# Substitutions in an antibody Fv directed at the XerD core-binding domain

The target was the core-binding (CB) domain of the tyrosine recombinase XerD from Oceanobacillus iheyensis.

Target sequence: MLEYAIEDFFHFLRIERGLSDNTLSSYKRDLTNYLQYMKDHDKTATWDKISRTDIMGFLYMLKDQGKSTATISRHISSIRSFHQFLI

Starting Fv, with heavy (H:) and light (L:) chains each numbered sequentially: VH: EVQLVESGAEVKKPGSSVKVSCKASGDSIESLALSWVRQAPGQGLEWMGGILLVLDVINYAQKFQGRVTITADESTSTAYMELSSLRSEDTAVYYCARARYVYSDSSRSYYVMYVWGQGTTVTVSS VL: QSALTQPASVSGSLGQSVTISCTGSSSDVKNLIGLSWYQQHPGKAPNLMIYDTKRAPGVSNRFSGSKSGNTASLTISGLQAEDEADYYCSSKNINSNRVFGGGTKLTVL

Backbone model:
Amino acid sequence: MLEYAIEDFFHFLRIERGLSDNTLSSYKRDLTNYLQYMKDHDKTATWDKISRTDIMGFLYMLKDQGKSTATISRHISSIRSFHQFLI
Amino acid sequence: EVQLVESGAEVKKPGSSVKVSCKASGDSIESLALSWVRQAPGQGLEWMGGILLVLDVINYAQKFQGRVTITADESTSTAYMELSSLRSEDTAVYYCARARYVYSDSSRSYYVMYVWGQGTTVTVSS
Amino acid sequence: QSALTQPASVSGSLGQSVTISCTGSSSDVKNLIGLSWYQQHPGKAPNLMIYDTKRAPGVSNRFSGSKSGNTASLTISGLQAEDEADYYCSSKNINSNRVFGGGTKLTVL
Repeated sequence: MLEYAIEDFFHFLRIERGLSDNTLSSYKRDLTNYLQYMKDHDKTATWDKISRTDIMGFLYMLKDQGKSTATISRHISSIRSFHQFLI
Repeated sequence: EVQLVESGAEVKKPGSSVKVSCKASGDSIESLALSWVRQAPGQGLEWMGGILLVLDVINYAQKFQGRVTITADESTSTAYMELSSLRSEDTAVYYCARARYVYSDSSRSYYVMYVWGQGTTVTVSS
Repeated sequence: QSALTQPASVSGSLGQSVTISCTGSSSDVKNLIGLSWYQQHPGKAPNLMIYDTKRAPGVSNRFSGSKSGNTASLTISGLQAEDEADYYCSSKNINSNRVFGGGTKLTVL
């Protein structure tokens, strides 16, 4: 399900960037949280899935949960790298 | 539905640069992913790169790295592709396309190019 | 050599079926990530037909896609004259660049 796209990205990161298992595990957690949020918050199958509102909503949820600035920044980095890979 | 309108045809000399514009009507380009694809006369399609402004990401095709620059101006809803050091083999139709992120429970998430501009003909000749 | 290999041309008679193959080079393409199919009529921009193995919105159910390993197929059933066009497969390569096959010209006899 959601992990298919994450698996593709991880295969790329492991092969092309040589990232450690610890780094990949962190990316997996961050992207799993992100994609689950997109699914849970009225992200039914549409052709317009990436909006500023959706991204900000996820980041606000992390802030409301008390996540540190460092944790939110890591999520942003993971999400950017994922979409850069997919585009 | 977003419509994409590209700038007009251009005739350029070798060694110069060209900058093609792609105006998105009906929405801001910030929330859209846009790709640039070219097609030389009688040839196939060739991806040049893509941009997603909302996340500040750009992916350039390795073949064009160093010669292509993709930018956007959100205030005018216009994206740009600039190709430098032009050669005769850069003669082509240049398309912008809306790359849409698609995901579902049972399939892979990825970008597809589903809305295309009309194409901009660039001719490079002495 | 292209990272994605398609036949240069295929043909079929009205009402029949044709299949266009797309095979990724094992050195350049893994699992046809980001697979999609585009139809292009002469003088027109390409049009998305299939993403992965699913029809794009508004595309006739005469078009179907399949994928196994590093090979994909576009099948067009009940051939009509308007199906005469160029068809391109596309995928991500190992460097995360999108690539296109060389294209297949479909002639309807």

Every structure and binding effect described here was predicted by computation rather than measured.

## 1. H:Y101F and H:Y111F

Relative to the starting design, the initial template, these CDR-H3 substitutions were together predicted to be neutral. H:Phe101 retained the tyrosine's contact with target Leu86 and also reached Leu2, Trp47 and Asp48. H:Phe111 still lay against target Leu86 and Ile87 but, lacking a hydroxyl, lost the hydrogen bond to His83. That bond may have been dispensable, or offset by the added packing. Neither substitution was kept.

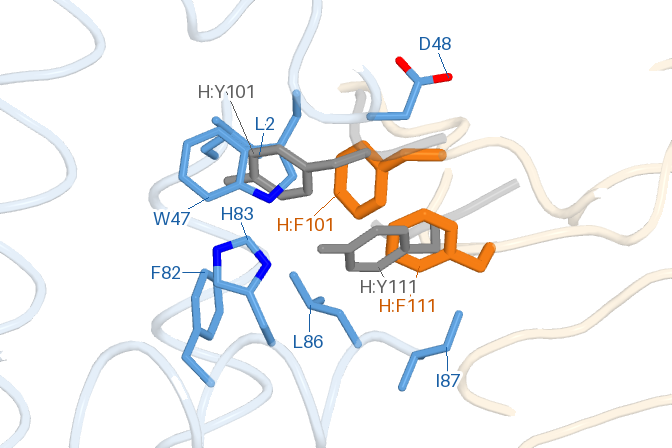
H:Y101F and H:Y111F near target Trp47, His83 and Leu86, with old side chains gray, new ones orange and target residues blue. These views use one predicted model apiece and draw its polar contacts as dashes; the text goes by what most predictions agree on, which may be fewer bonds.

## 2. H:A33Y and L:I94F

Aromatic substitutions in CDR-H1 and CDR-L3 gave a poorer predicted binder and were discarded. H:Ala33 had only grazed target Ile87, whereas tyrosine packed against it and hydrogen-bonded to the His83 and Ile87 backbones. L:Phe94 replaced a marginally engaged isoleucine and met target His11 and Glu16. However, the Fv shifted and framework H:Glu74 lost its salt bridge to target Arg52, suggesting that the added bulk disturbed the fit.

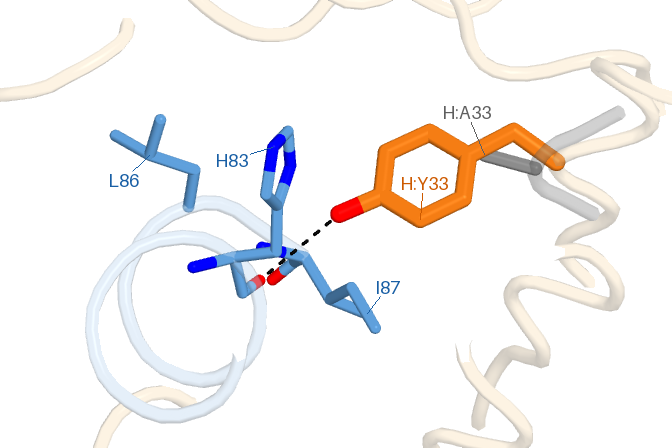
H:A33Y beside target His83, Leu86 and Ile87.

## 3. H:I51A, H:L52S and L:P57L

The predicted effect of this combination was strongly negative, and the template stood. In CDR-H2, H:Leu52 had rested on target His83; the small, polar serine met Ile87 instead, and the binding orientation changed. Position H:51 remained peripheral, and L:57 in CDR-L2 made no persistent contact. Lost leucine packing was a plausible cause, although the other substitutions could have altered the Fv internally.

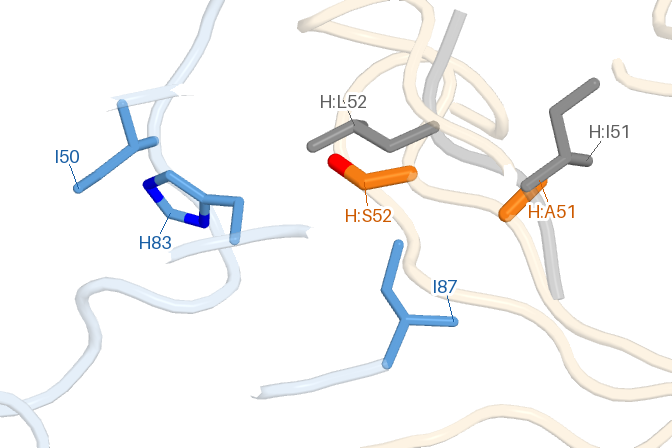
H:L52S and H:I51A with target Ile50, His83 and Ile87.

## 4. H:S107F

This CDR-H3 substitution was predicted to be neutral and was not retained. Serine had brushed target Met1, and phenylalanine only skimmed Tyr4 and Thr46, so the ring apparently found no surface against which to bury itself.

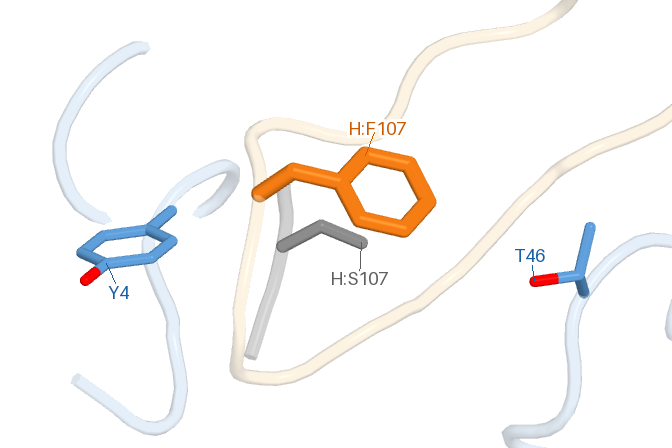
H:S107F near target Tyr4 and Thr46.

## 5. H:I58T, H:Y110Q and L:S96N

The triple variant was a slightly better predicted binder and became the template. H:Thr58 in CDR-H2 preserved a backbone hydrogen bond to target Gln84. L:Asn96 in CDR-L3, like serine, lay against target Phe12 and Phe85 and bonded to the latter's backbone. In CDR-H3, H:Gln110 gave up a glancing contact with target Leu86. These local contacts did not explain the gain, which may have arisen as the Fv repositioned and brought H:Ser31 against target Asp48 and Ile50.

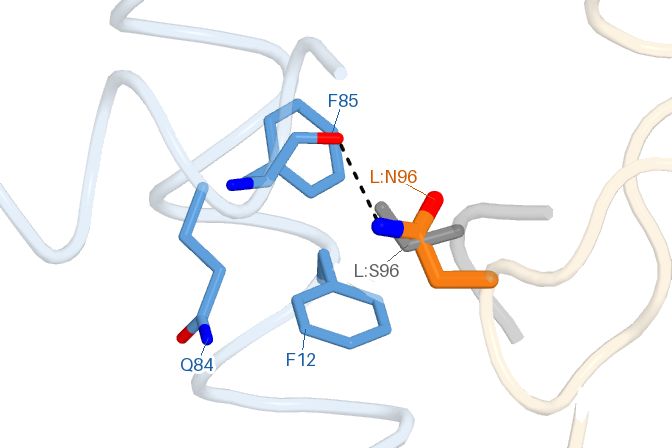
L:S96N with target Phe12, Gln84 and Phe85.

## 6. H:S31D, L:I94H and L:N96A

Predicted binding was essentially unchanged, so the template was retained. In CDR-H1, H:Ser31 had engaged target Asp48 and Ile50; in a shifted complex, aspartate met Ser51 and the Arg52 backbone instead. L:His94 stayed as peripheral as isoleucine. L:Ala96 lost the hydrogen bond to target Phe85 but still touched both phenylalanines. New salt bridges to target Lys49 and Arg52 may have balanced the losses.

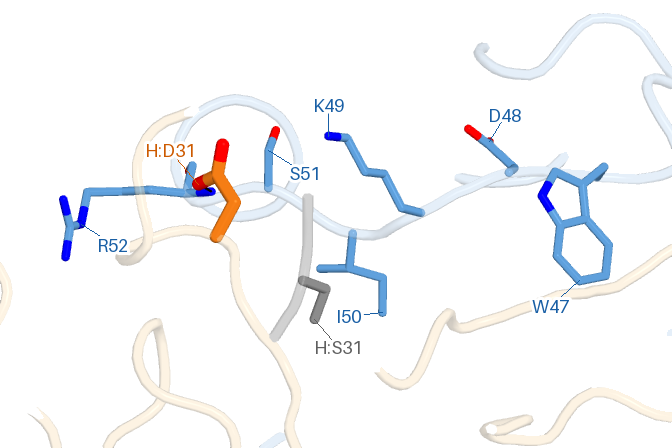
H:S31D alongside the target segment from Trp47 to Arg52.

## 7. H:R100H

This CDR-H3 substitution had a negligible predicted effect and was not adopted. H:Arg100 had formed a salt bridge with target Asp48 while lying near the like-charged Lys49. Histidine hydrogen-bonded to Asp48 instead, so the loss of an attraction and of a repulsion may have cancelled out.

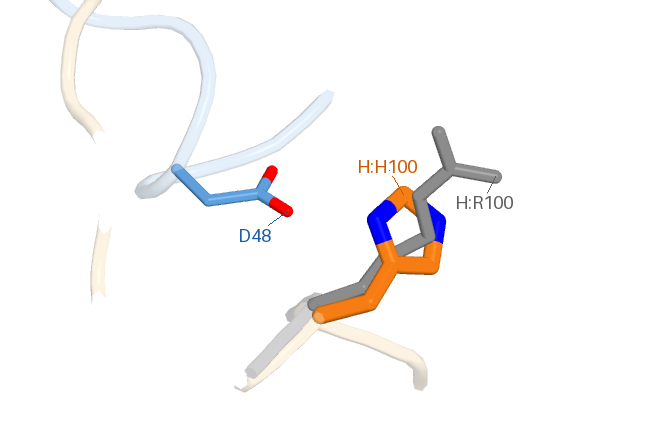
H:R100H beside target Asp48.

## 8. H:E30Y and H:Y111Q

The pair was predicted to be neutral, leaving the template unchanged. In CDR-H1, H:Tyr30 kept the glutamate's contact with target Lys49 and added Asp48. H:Gln111 preserved packing with target Leu86 and Ile87 and bonded to the Leu86 backbone, suggesting that an aromatic ring was not essential there. Against these gains, H:Arg100 lost its salt bridge to target Asp48.

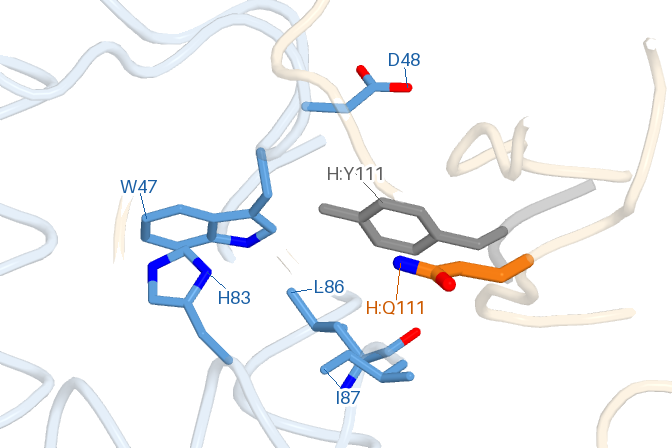
H:Y111Q among target Asp48, Leu86 and Ile87.

## 9. H:E30Q and H:L52I

These conservative substitutions were together predicted to be deleterious and were dropped. Position H:30 moved from target Lys49 to a hydrogen bond with Ser51, while H:Ile52 kept target His83 and added Ile87. Neither change was obviously harmful locally. The cost may have lain at target Asp48, which lost both its packing with H:Ser31 and its salt bridge with H:Arg100.

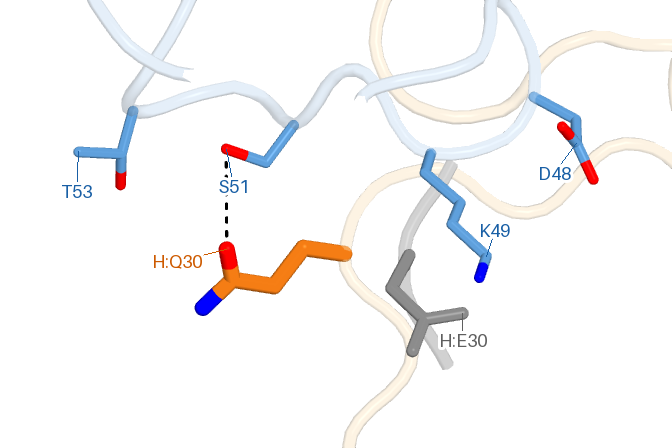
H:E30Q near target Lys49 and Ser51.

## 10. H:V54D and H:V57Y

Replacing both CDR-H2 valines produced a poorer predicted binder, which was set aside. H:Val54 had packed against target Arg52; aspartate touched Ser51 and bonded to the Arg52 backbone without forming a salt bridge. H:Tyr57 retained target Arg80 and His83 but lost Gln84. An unpaired charge or an oversized ring could have been responsible, and H:Ser31 also disengaged from target Ile50.

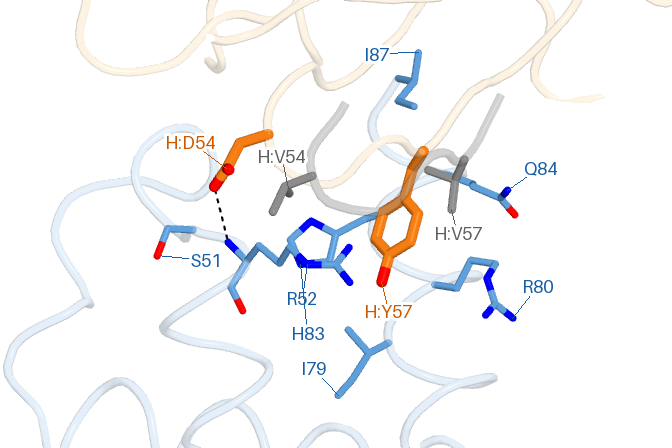
H:V57Y and H:V54D with target Ser51, Arg52, Arg80, His83 and Gln84.

## 11. H:L32H and H:Y111R

The predicted effect was slightly positive, and both substitutions entered the template. H:Leu32 in CDR-H1 had made no lasting contact, whereas histidine settled against target Asp48. H:Arg111 exchanged the tyrosine's packing on target Leu86 and Ile87 for a salt bridge to Asp48. Both new side chains suited an acidic partner, but their contributions could not be separated.

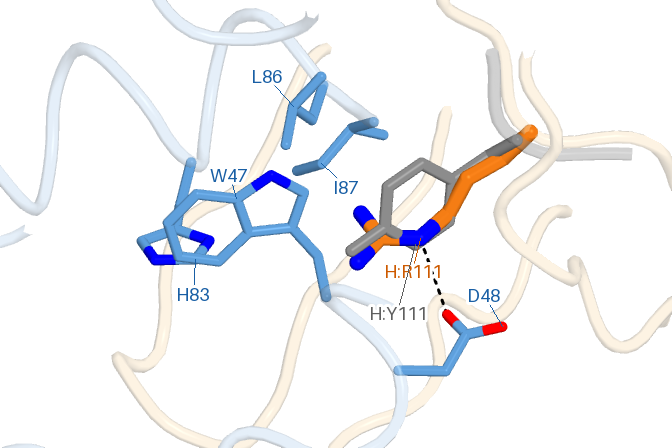
H:Y111R with target Asp48, Leu86 and Ile87.

## 12. H:L55S and H:Y103I

This variant was neither a better nor a poorer predicted binder and was not carried forward. H:Leu55 in CDR-H2 had contacted target Ile55, Ile79, Arg80 and His83; serine retained only His83, with a new hydrogen bond. H:Ile103 in CDR-H3 met target Tyr4 as tyrosine had. A new salt bridge between H:Asp56 and target Arg52 may have helped offset the lost hydrophobic contact.

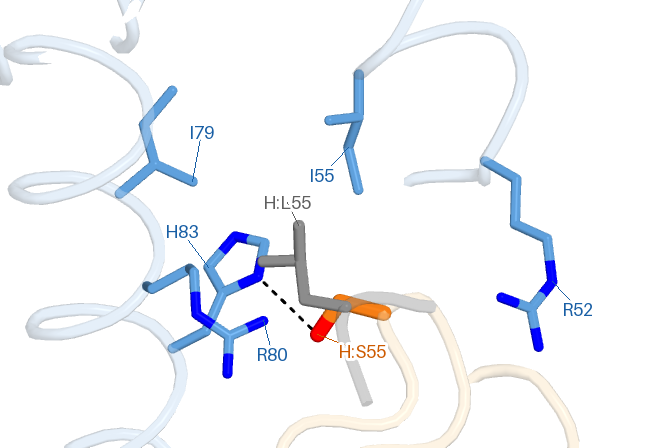
H:L55S among target Ile55, Ile79, Arg80 and His83.

## 13. H:R100S

This substitution was predicted to be beneficial and joined the template. By this stage H:Arg100 made only marginal contact with target Asp48, as did serine. Nearby, however, H:His32 gained a hydrogen bond to target Asp48, and H:Ser31 regained one to the target Ile50 backbone. With H:Arg111 now supplying the salt bridge, removing a bulky, redundant cation plausibly let CDR-H1 settle. The neutral histidine of trial 7 was larger than serine and had been tested on a different template.

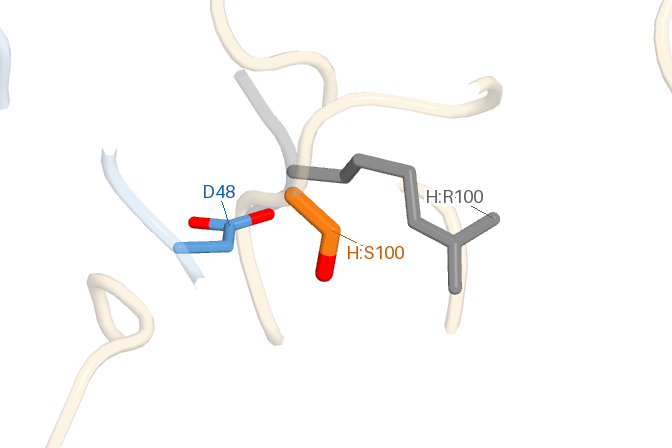
H:R100S beside target Asp48.

## 14. H:V54Y

Tyrosine at this CDR-H2 position was predicted to be strongly deleterious and was rejected. It kept the valine's contacts with target Ser51, Arg52 and Ile55, and added packing and a hydrogen bond with His83. Yet H:Ser31 and H:His32 lost the hydrogen bonds gained in trial 13. The larger ring probably disturbed the seating of neighbouring CDR-H1, outweighing its own new contacts.

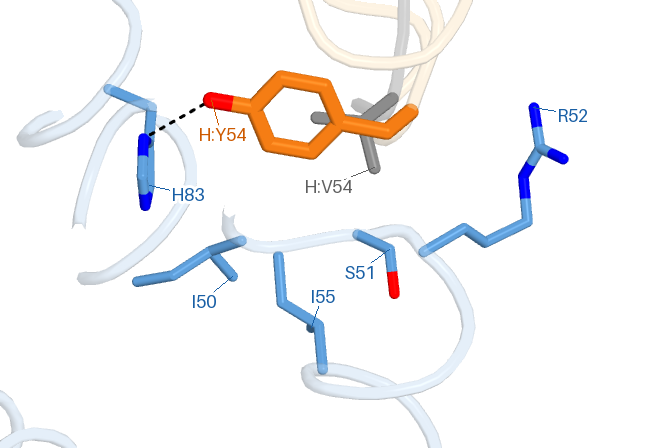
H:V54Y with target Ser51, Arg52, Ile55 and His83.

## The final design

The best design, from trial 13, carried H:L32H, H:I58T, H:R100S, H:Y110Q, H:Y111R and L:S96N. It was a far better predicted binder than the starting Fv, and its interface was modelled with confidence.

Final sequences: VH: EVQLVESGAEVKKPGSSVKVSCKASGDSIESHALSWVRQAPGQGLEWMGGILLVLDVTNYAQKFQGRVTITADESTSTAYMELSSLRSEDTAVYYCARASYVYSDSSRSQRVMYVWGQGTTVTVSS VL: QSALTQPASVSGSLGQSVTISCTGSSSDVKNLIGLSWYQQHPGKAPNLMIYDTKRAPGVSNRFSGSKSGNTASLTISGLQAEDEADYYCSSKNINNNRVFGGGTKLTVL

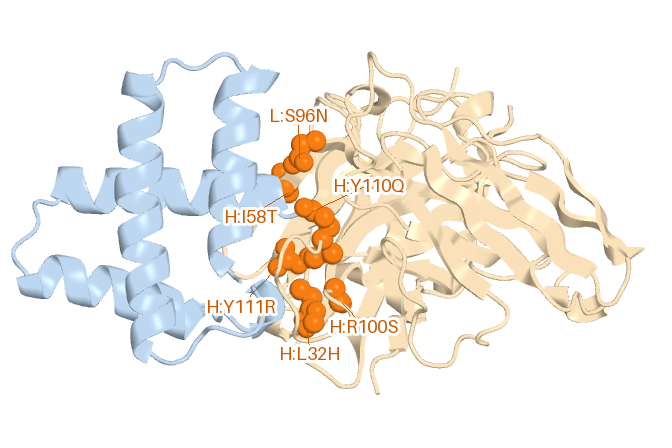
The final complex, with the target pale blue, the binder pale orange and side chains differing from the start as orange spheres.

## What the predictions favored

Around target Asp48, the predictions favored polar partners without crowding: serine at H:31, histidine at H:32, arginine at H:111 and a small residue at H:100. Only H:R100S showed a predicted benefit in isolation.

Along target Arg52, Ile55, Arg80 and His83, they favored the aliphatic residues of CDR-H2, namely leucine at H:52 and compact valines at H:54 and H:57. H:Leu55 also packed there, although a variant with serine was tolerated. Toward the target's C-terminus, H:Thr58 bonded through its backbone to Gln84, while polar L:Lys92 and L:Asn96 engaged the Phe85 backbone. Complementary charges completed the modelled interface, pairing H:Glu74, H:Arg108 and L:Lys30 with target Arg52, Asp8 and Glu16, respectively.

The clearest feature to avoid was a large ring at H:54. Replacement of H:Leu52, aspartate at H:54 and aromatics at H:33, H:57 or L:94 were also disfavored, though tested only in combinations. Extra local contacts were a poor guide to predicted binding, particularly when they loosened the hold of CDR-H1 on target Asp48 and Ile50.